Engineer: A methionine sits in a loop of our target, a YceI family protein from Cytophagales. The target reads: MNAKHLNATLVVLLAIFLYHPLHAQNTLTVKSVKATIQGSSTLHDWESQITQITCLGDFQSENSLLKTIADISVKIPVAAIKSSEGKMMDNKTYEAFKSDEHPYITYTASRAQITTDAARNTTIKVSGSLTMAGTTKPITVEAKGKSLPNGDMEISIARKLKMTEFNMKPPTAMMGTIKVGDEVTVVVSLVLAQAAAASR
The starting 76-residue minibinder reads: LDEIERAFRRALDNGDPEIPDDIALVARFHIDELSPEERRLVERYEETGDPDPAVMRVFRRVLPAFMRELRRRARQ

In silico complex, binder last:
């Protein structure tokens, strides 16, 4: 084997070795979560902010595409739900969720179904368990994923729920003359970024 | 609605310590009709539950405006 063949063989082997790590899974981390609850009432439509939310999961990407989501765990303190209608409305919210006995809303799921089209639009379907006000129900969530200009991934969710399906009573006020509508929409925007953690 | 309004008005006029907290929600619904000082009085009531006379005057003023709005919506 002459020097030219040895050098070319070494370069090819080194290139193959270097490319292997580039095709490995990249862990994504949750960079931010924005979440609101939207609903109706006798008086007007309303929106509450979810000011604290823990969102855990094993998020893996390949070639800047979301590939897997596993071990999904979401936890929301009921006390972190704040309305623009002030403390009295917040208290009625906390009573509706039965927060003294059930201080957290939780969602757990093992894996997501992920499909990405040729335009790099990602559809995410999760079948999991939502626990709210002491009632647990199987809830399927569909989310949309897209890449952001900075390379992060945005996941968007809008899920309609009925409070009465969780054995909750929609809040009322003024001796029942003001009633909150049974259906609410949970809106979540999740941003995922490449993990900053060192390789372990 | 007339009986509900009379019950709330009686509670407000008597300084009843069991005034429903709902009236503070009504005051916030009419927040654009409140001065900055009146807004602070409502916020203090929400924090303390103290039915001091100043905030009670705010509640007595907003209740009939709110009941007019409810009656208007009921006719539609």
């Amino acid at each position: 084997m002459n020097a030219k063949h040895l050098n070319a063989t070494l370069v090819v082997l080194l290139a193959i070795f270097l490319y292997h790590p580039l095709h490995a899974q990249n862990t994504l981390t949750v960079k931010s979560v924005k979440a609101t609850i939207q609903g109706s009432s006798t008086l007007h439509d309303w929106e509450s902010q979810i000011t604290q939310i823990t969102c855990l999961g094993d998020f893996q990407s390949e070639n800047s595409l979301l590939k897997t989501i596993a071990d999904i765990s979401v936890k929301i303190p009921v006390a972190a739900i704040k309305s623009s209608e002030g403390k009295m409305m917040d208290n009625k919210t906390y009573e509706a969720f039965k927060s003294d006995e059930h201080p957290y809303i939780t969602y757990t799921a093992s894996r997501a179904q992920i499909t990405t089209d040729a335009a790099r639009n990602t559809t995410i379907k999760v079948s999991g368990s939502l626990t709210m006000a002491g009632t647990t129900k199987p809830i399927t969530v569909e989310a949309k994923g897209k890449s952001l200009p900075n390379g992060d991934m945005e996941i968007s969710i809008a899920r309609k729920l009925k409070m009465t399906e969780f054995n909750m009573k929609p809040p009322t006020a003024m001796m029942g003359t003001i009633k909150v509508g049974d259906e609410v929409t949970v809106v979540v925007s999740l941003v995922l970024a490449q993990a900053a953690a060192a390789s372990r | 609605l007339d009986e509900i309004e009379r019950a709330f008005r009686r509670a407000l006029d008597n300084g009843d310590p069991e005034i429903p907290d709902d009236i503070a929600l009504v005051a916030r619904f009419h927040i654009d009709e409140l001065s900055p000082e009146e807004r602070r009085l409502v916020e203090r009531y929400e924090e303390t539950g103290d039915p001091d006379p100043a905030v009670m005057r705010v509640f007595r003023r907003v209740l009939p405006a709110f009941m007019r709005e409810l009656r208007r919506r009921a006719r539609q």
What meets that methionine?

Analyst: Binder F8, D22, V26 and F66 surround it, target M174. All structures and outcomes here are computed, with no experiment behind them.

Engineer: Does F8Y with D22Q favour binding?

Analyst: It is predicted to disfavour it. F8 lies against target M174 and M175, and D22 forms a salt bridge with target K92. The variant has no reliable pose, but glutamine gives up that charge pairing.

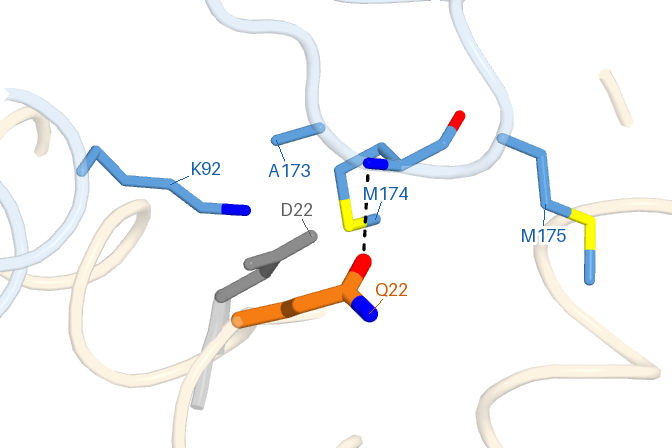
D22Q near target K92, A173, M174 and M175, with the old side chain gray, the new orange and the target blue. Dashes in these pictures mark polar contacts in a single prediction; only those that persist from model to model count as bonds in the text.

Engineer: Suppose we introduce D21L, R28P and E47W. What happens?

Analyst: Predicted binding weakens sharply, with no dependable placement. Originally D21 meets target M88, R28 meets G86 and E47 grazes K87. Proline could disrupt helix 2.

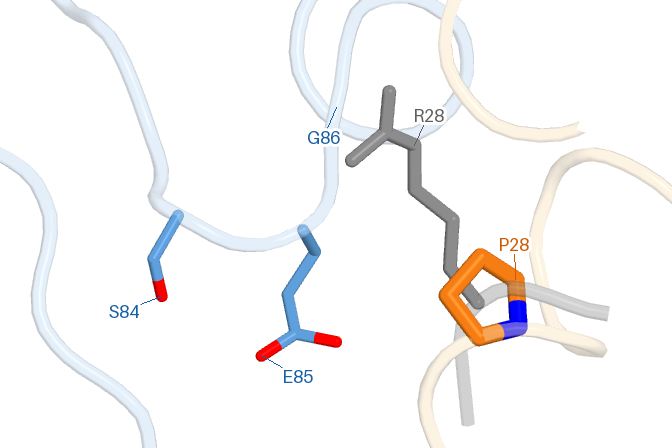
R28P overlaid on the earlier pose, near target S84, E85 and G86.

Engineer: The effect of F8Y with F66L?

Analyst: Negative, as modelled. F66, in helix 4, covers target L43, M174 and I178. Leucine may fill that hydrophobic patch less well, though the pose is uncertain and position 8 changes too.

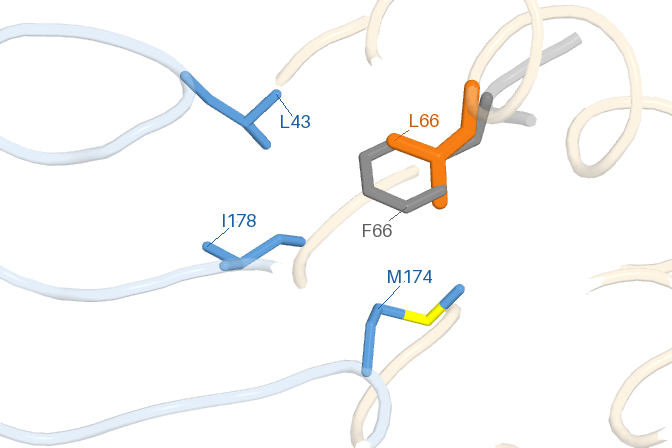
F66L beside target L43, M174 and I178.

Engineer: Would F8N with E46L beat the best design so far?

Analyst: Probably not; it is predicted to fall short, without a clear pose. Polar asparagine seems ill suited to the methionines beside F8, while E46L alters a contact with target M88.

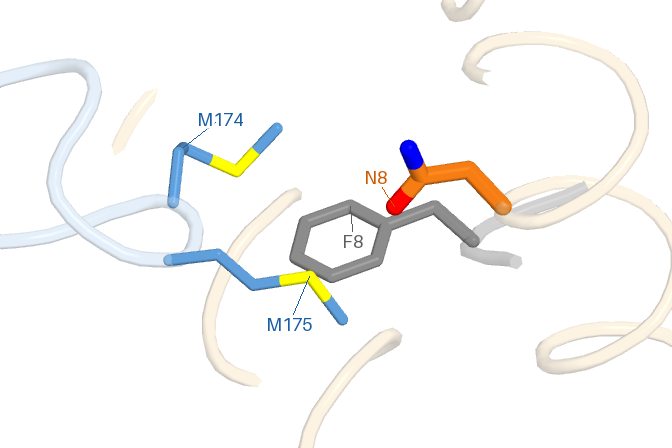
F8N overlaid on the earlier pose, near target M174 and M175.

Engineer: Do I23V, L25M and E47A improve binding?

Analyst: No, predicted binding declines. The original residues only brush the target, and the variant has no settled pose, so contacts don't explain it.

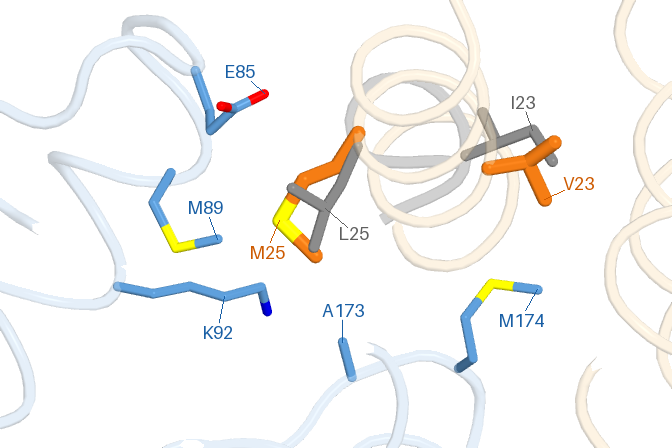
L25M and I23V near target E85, M89, K92, A173 and M174.

Engineer: Would L25F with L70F make a poorer binder?

Analyst: Yes, by prediction. L25 grazes target E85, M89 and A173, and L70 grazes L43 and T177. The rings might crowd these edges, but no trustworthy pose confirms that.

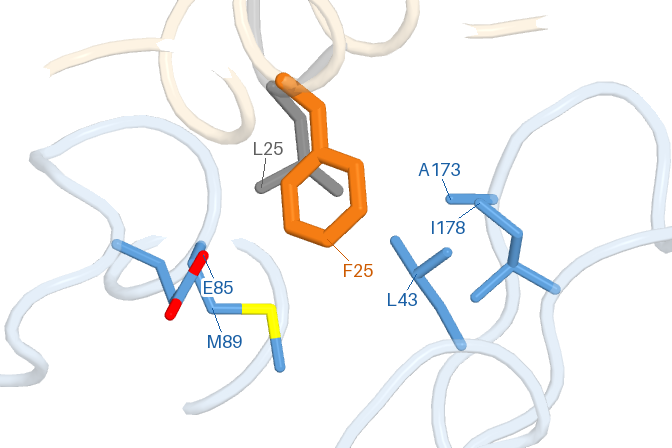
L25F near target L43, E85, M89, A173 and I178.

Engineer: Does I23L with A24K favour or disfavour binding?

Analyst: The prediction strongly disfavours it. I23 only skims target M174, and A24 skims M88. With the variant's placement unresolved, those faint contacts leave the drop unexplained.

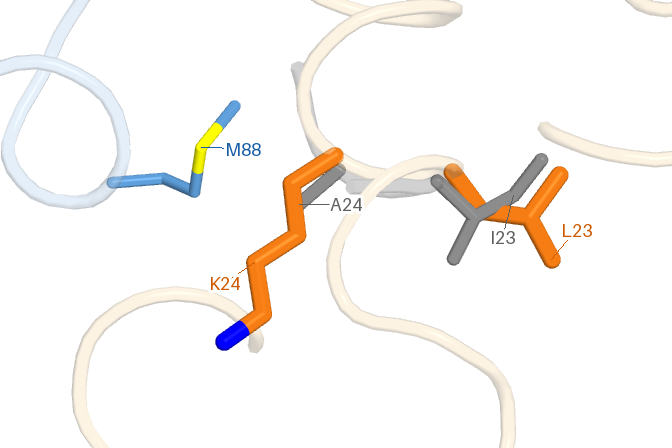
A24K and I23L with target M88.

Engineer: What if we introduce F8L and F29Y?

Analyst: Predicted binding improves greatly, and both carry forward. L8, in helix 1, still nestles against target M174 and M175, while position 29 shifts from target L43 and H44 to E85. Leucine may fit the methionines better, or tyrosine's hydroxyl may suit the polar rim; neither is isolated.

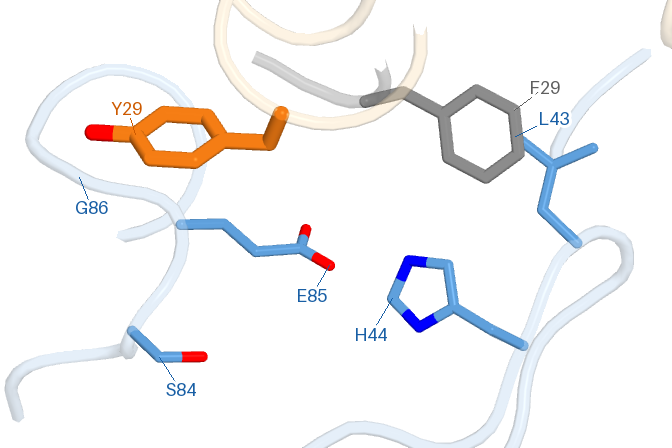
F29Y among target L43, H44, S84, E85 and G86.

Engineer: Briefly, the effect of V26I with L63F?

Analyst: Strongly negative in the prediction. V26 rests on target M174 and L63 grazes it. Enlarging both may overfill that space, though no convincing pose emerges.

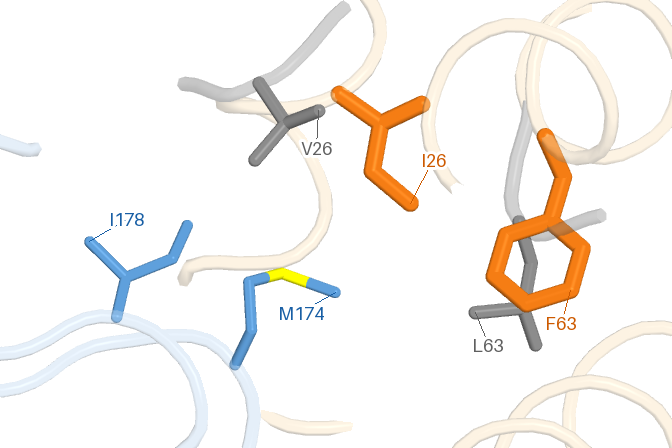
V26I and L63F near target M174 and I178.

Engineer: Would R28Y, H30F and E47D beat the best design so far?

Analyst: Most likely, yes, on the modelling, and all are kept. R28 has no stable contact by now, whereas Y28 lies across target E85 and G86. Position 47 goes from grazing target K87 to a salt bridge, and position 30 makes no lasting contact either way. Binder L25 gains target M88, while Y29 leaves E85. The ring and charge pair plausibly both help.

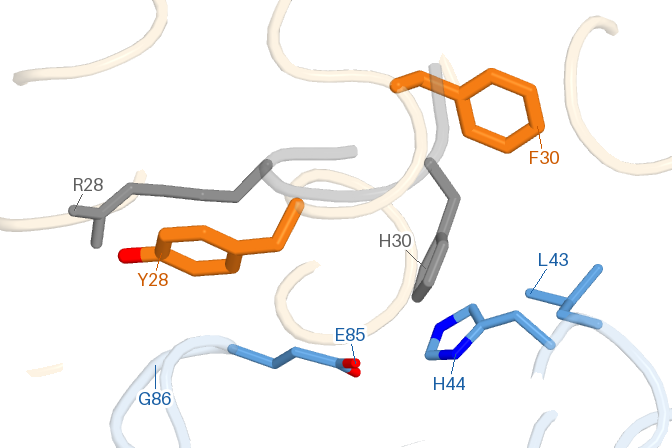
R28Y and H30F near target L43, H44, E85 and G86.

Engineer: Does L41A with F66Y improve on that?

Analyst: Yes, predicted binding improves, and both stay. Position 41 has no regular target contact. Y66 gives up target L43, keeps M174, T177 and I178, and adds a hydrogen bond to T177, the likelier source of the gain.

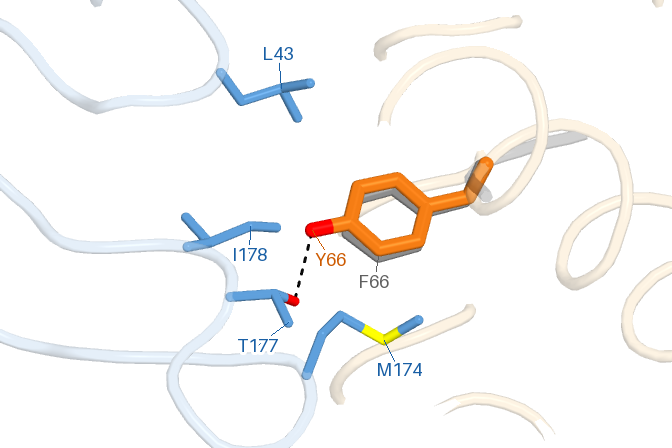
F66Y beside target L43, M174, T177 and I178.

Engineer: Would L25V, Y29N and Y66H make a poorer binder?

Analyst: Yes, much poorer, as computed. V25 retains target M88 and M89. Y29 now rests on target L43 and H44, and asparagine trades that packing for a hydrogen bond to H44. H66 still bonds to target T177 but stops packing against it. Hydrogen bonds apparently cannot replace the lost coverage.

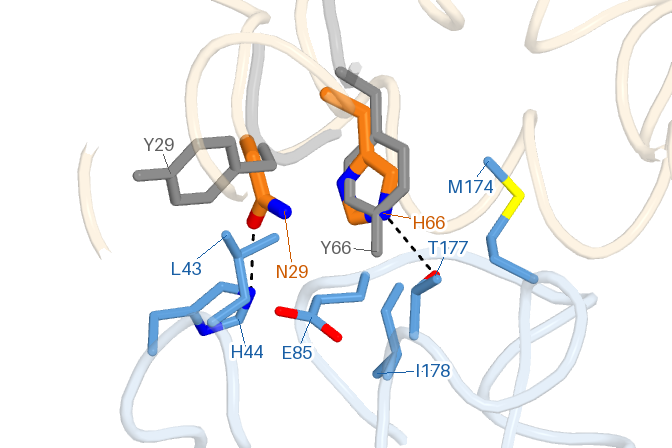
Y66H and Y29N near target L43, H44, E85, M174, T177 and I178.

Engineer: Do Y29K, Y45W and R73I favour binding?

Analyst: They are predicted to disfavour it heavily, with no firm pose. Y45 only grazes target M88, but lysine removes the ring from target L43 and H44, and isoleucine cannot reproduce R73's side-chain hydrogen bonding to the backbone of T42 and L43.

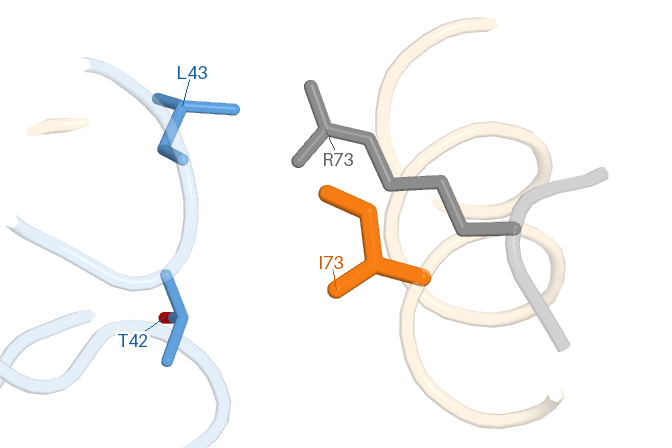
R73I overlaid on the earlier pose, near target T42 and L43.

Engineer: Suppose L25Y and Y29V go in. What happens?

Analyst: Binding is expected to weaken greatly. Y25 keeps target M89 and hydrogen-bonds to H44, but leaves M88. V29 still touches target L43 and H44, while binder R73 stops packing against L43. Valine may be too small to support that corner.

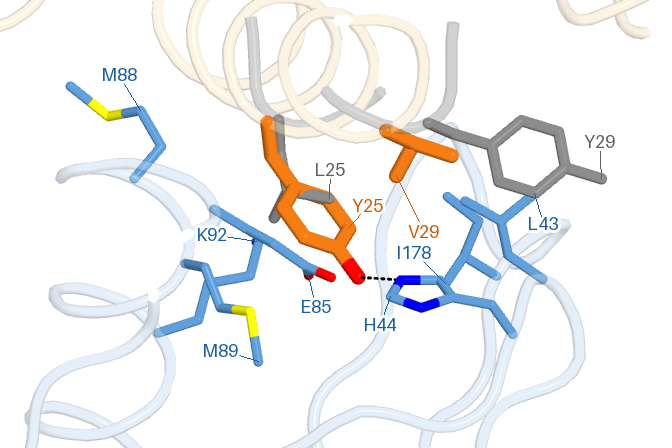
L25Y and Y29V near target L43, H44, E85, M88, M89, K92 and I178.

Engineer: P20L with L25M?

Analyst: Positive, by prediction, and both are retained. Position 20 makes no consistent contact, and M25 keeps target M89 but loses M88, so contacts don't explain the gain. Removing proline may steady helix 2. L25M also appeared in a losing variant, so its own worth is unclear.

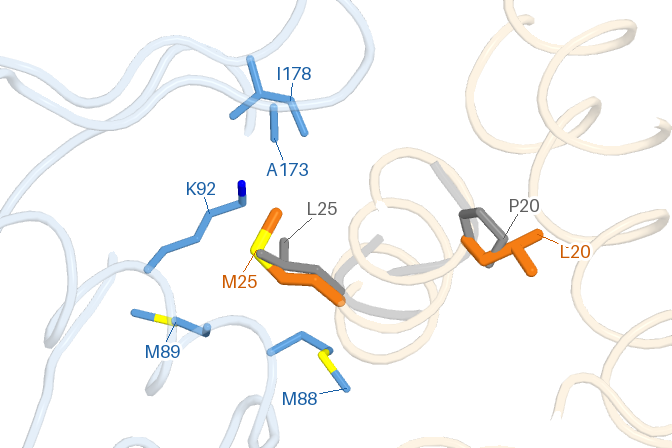
L25M and P20L near target M88, M89, K92, A173 and I178.

Engineer: Would A11V with E46D beat the best design so far?

Analyst: No, it is predicted to fall far short. V11 presses on target M175, which alanine only brushes. E46, in helix 3, lies along target G86, K87 and M88, hydrogen-bonding to the backbone of the latter two. D46 loses M88 altogether, suggesting aspartate is too short, though valine may share the blame.

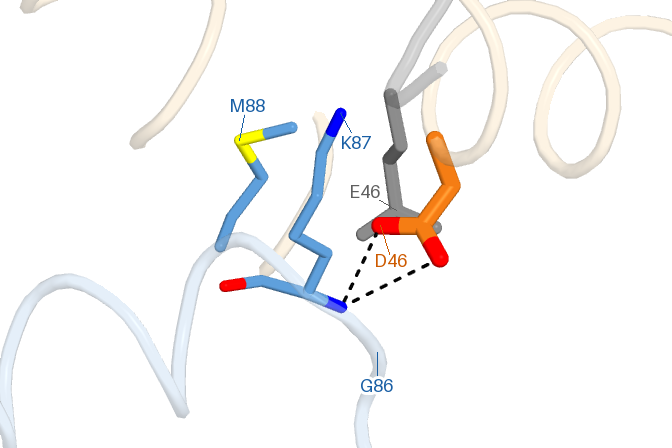
E46D beside target G86, K87 and M88.

Engineer: Which design comes out best overall?

Analyst: The one combining F8L, P20L, L25M, R28Y, F29Y, H30F, L41A, E47D and F66Y. It has a confident modelled interface and far better predicted binding than the start: LDEIERALRRALDNGDPEILDDIAMVAYYFIDELSPEERRAVERYEDTGDPDPAVMRVFRRVLPAYMRELRRRARQ

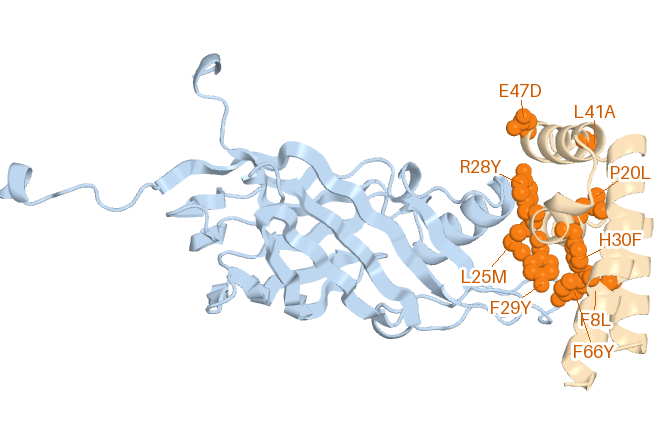
The final complex, target pale blue and binder pale orange, with side chains changed from the start as orange spheres.

Engineer: So what does this target want?

Analyst: The predictions favour hydrophobic cover for target M174 and M175, from binder L8, I23, V26 and Y66, the last also hydrogen-bonding to T177. They favour rings at 28, over target E85 and G86, and at 29, over L43 and H44, with M25 against M89. Around these, acidic D22 and D47 pair with target K92 and K87, while the long side chains of E46 and R73 reach the target's backbone.

Substitutions always come in groups, so the cautions are tentative: avoid polar residues at 8, extra bulk at 26 and 63, proline at 28, losing the ring at 29, and shortening 46 or 73.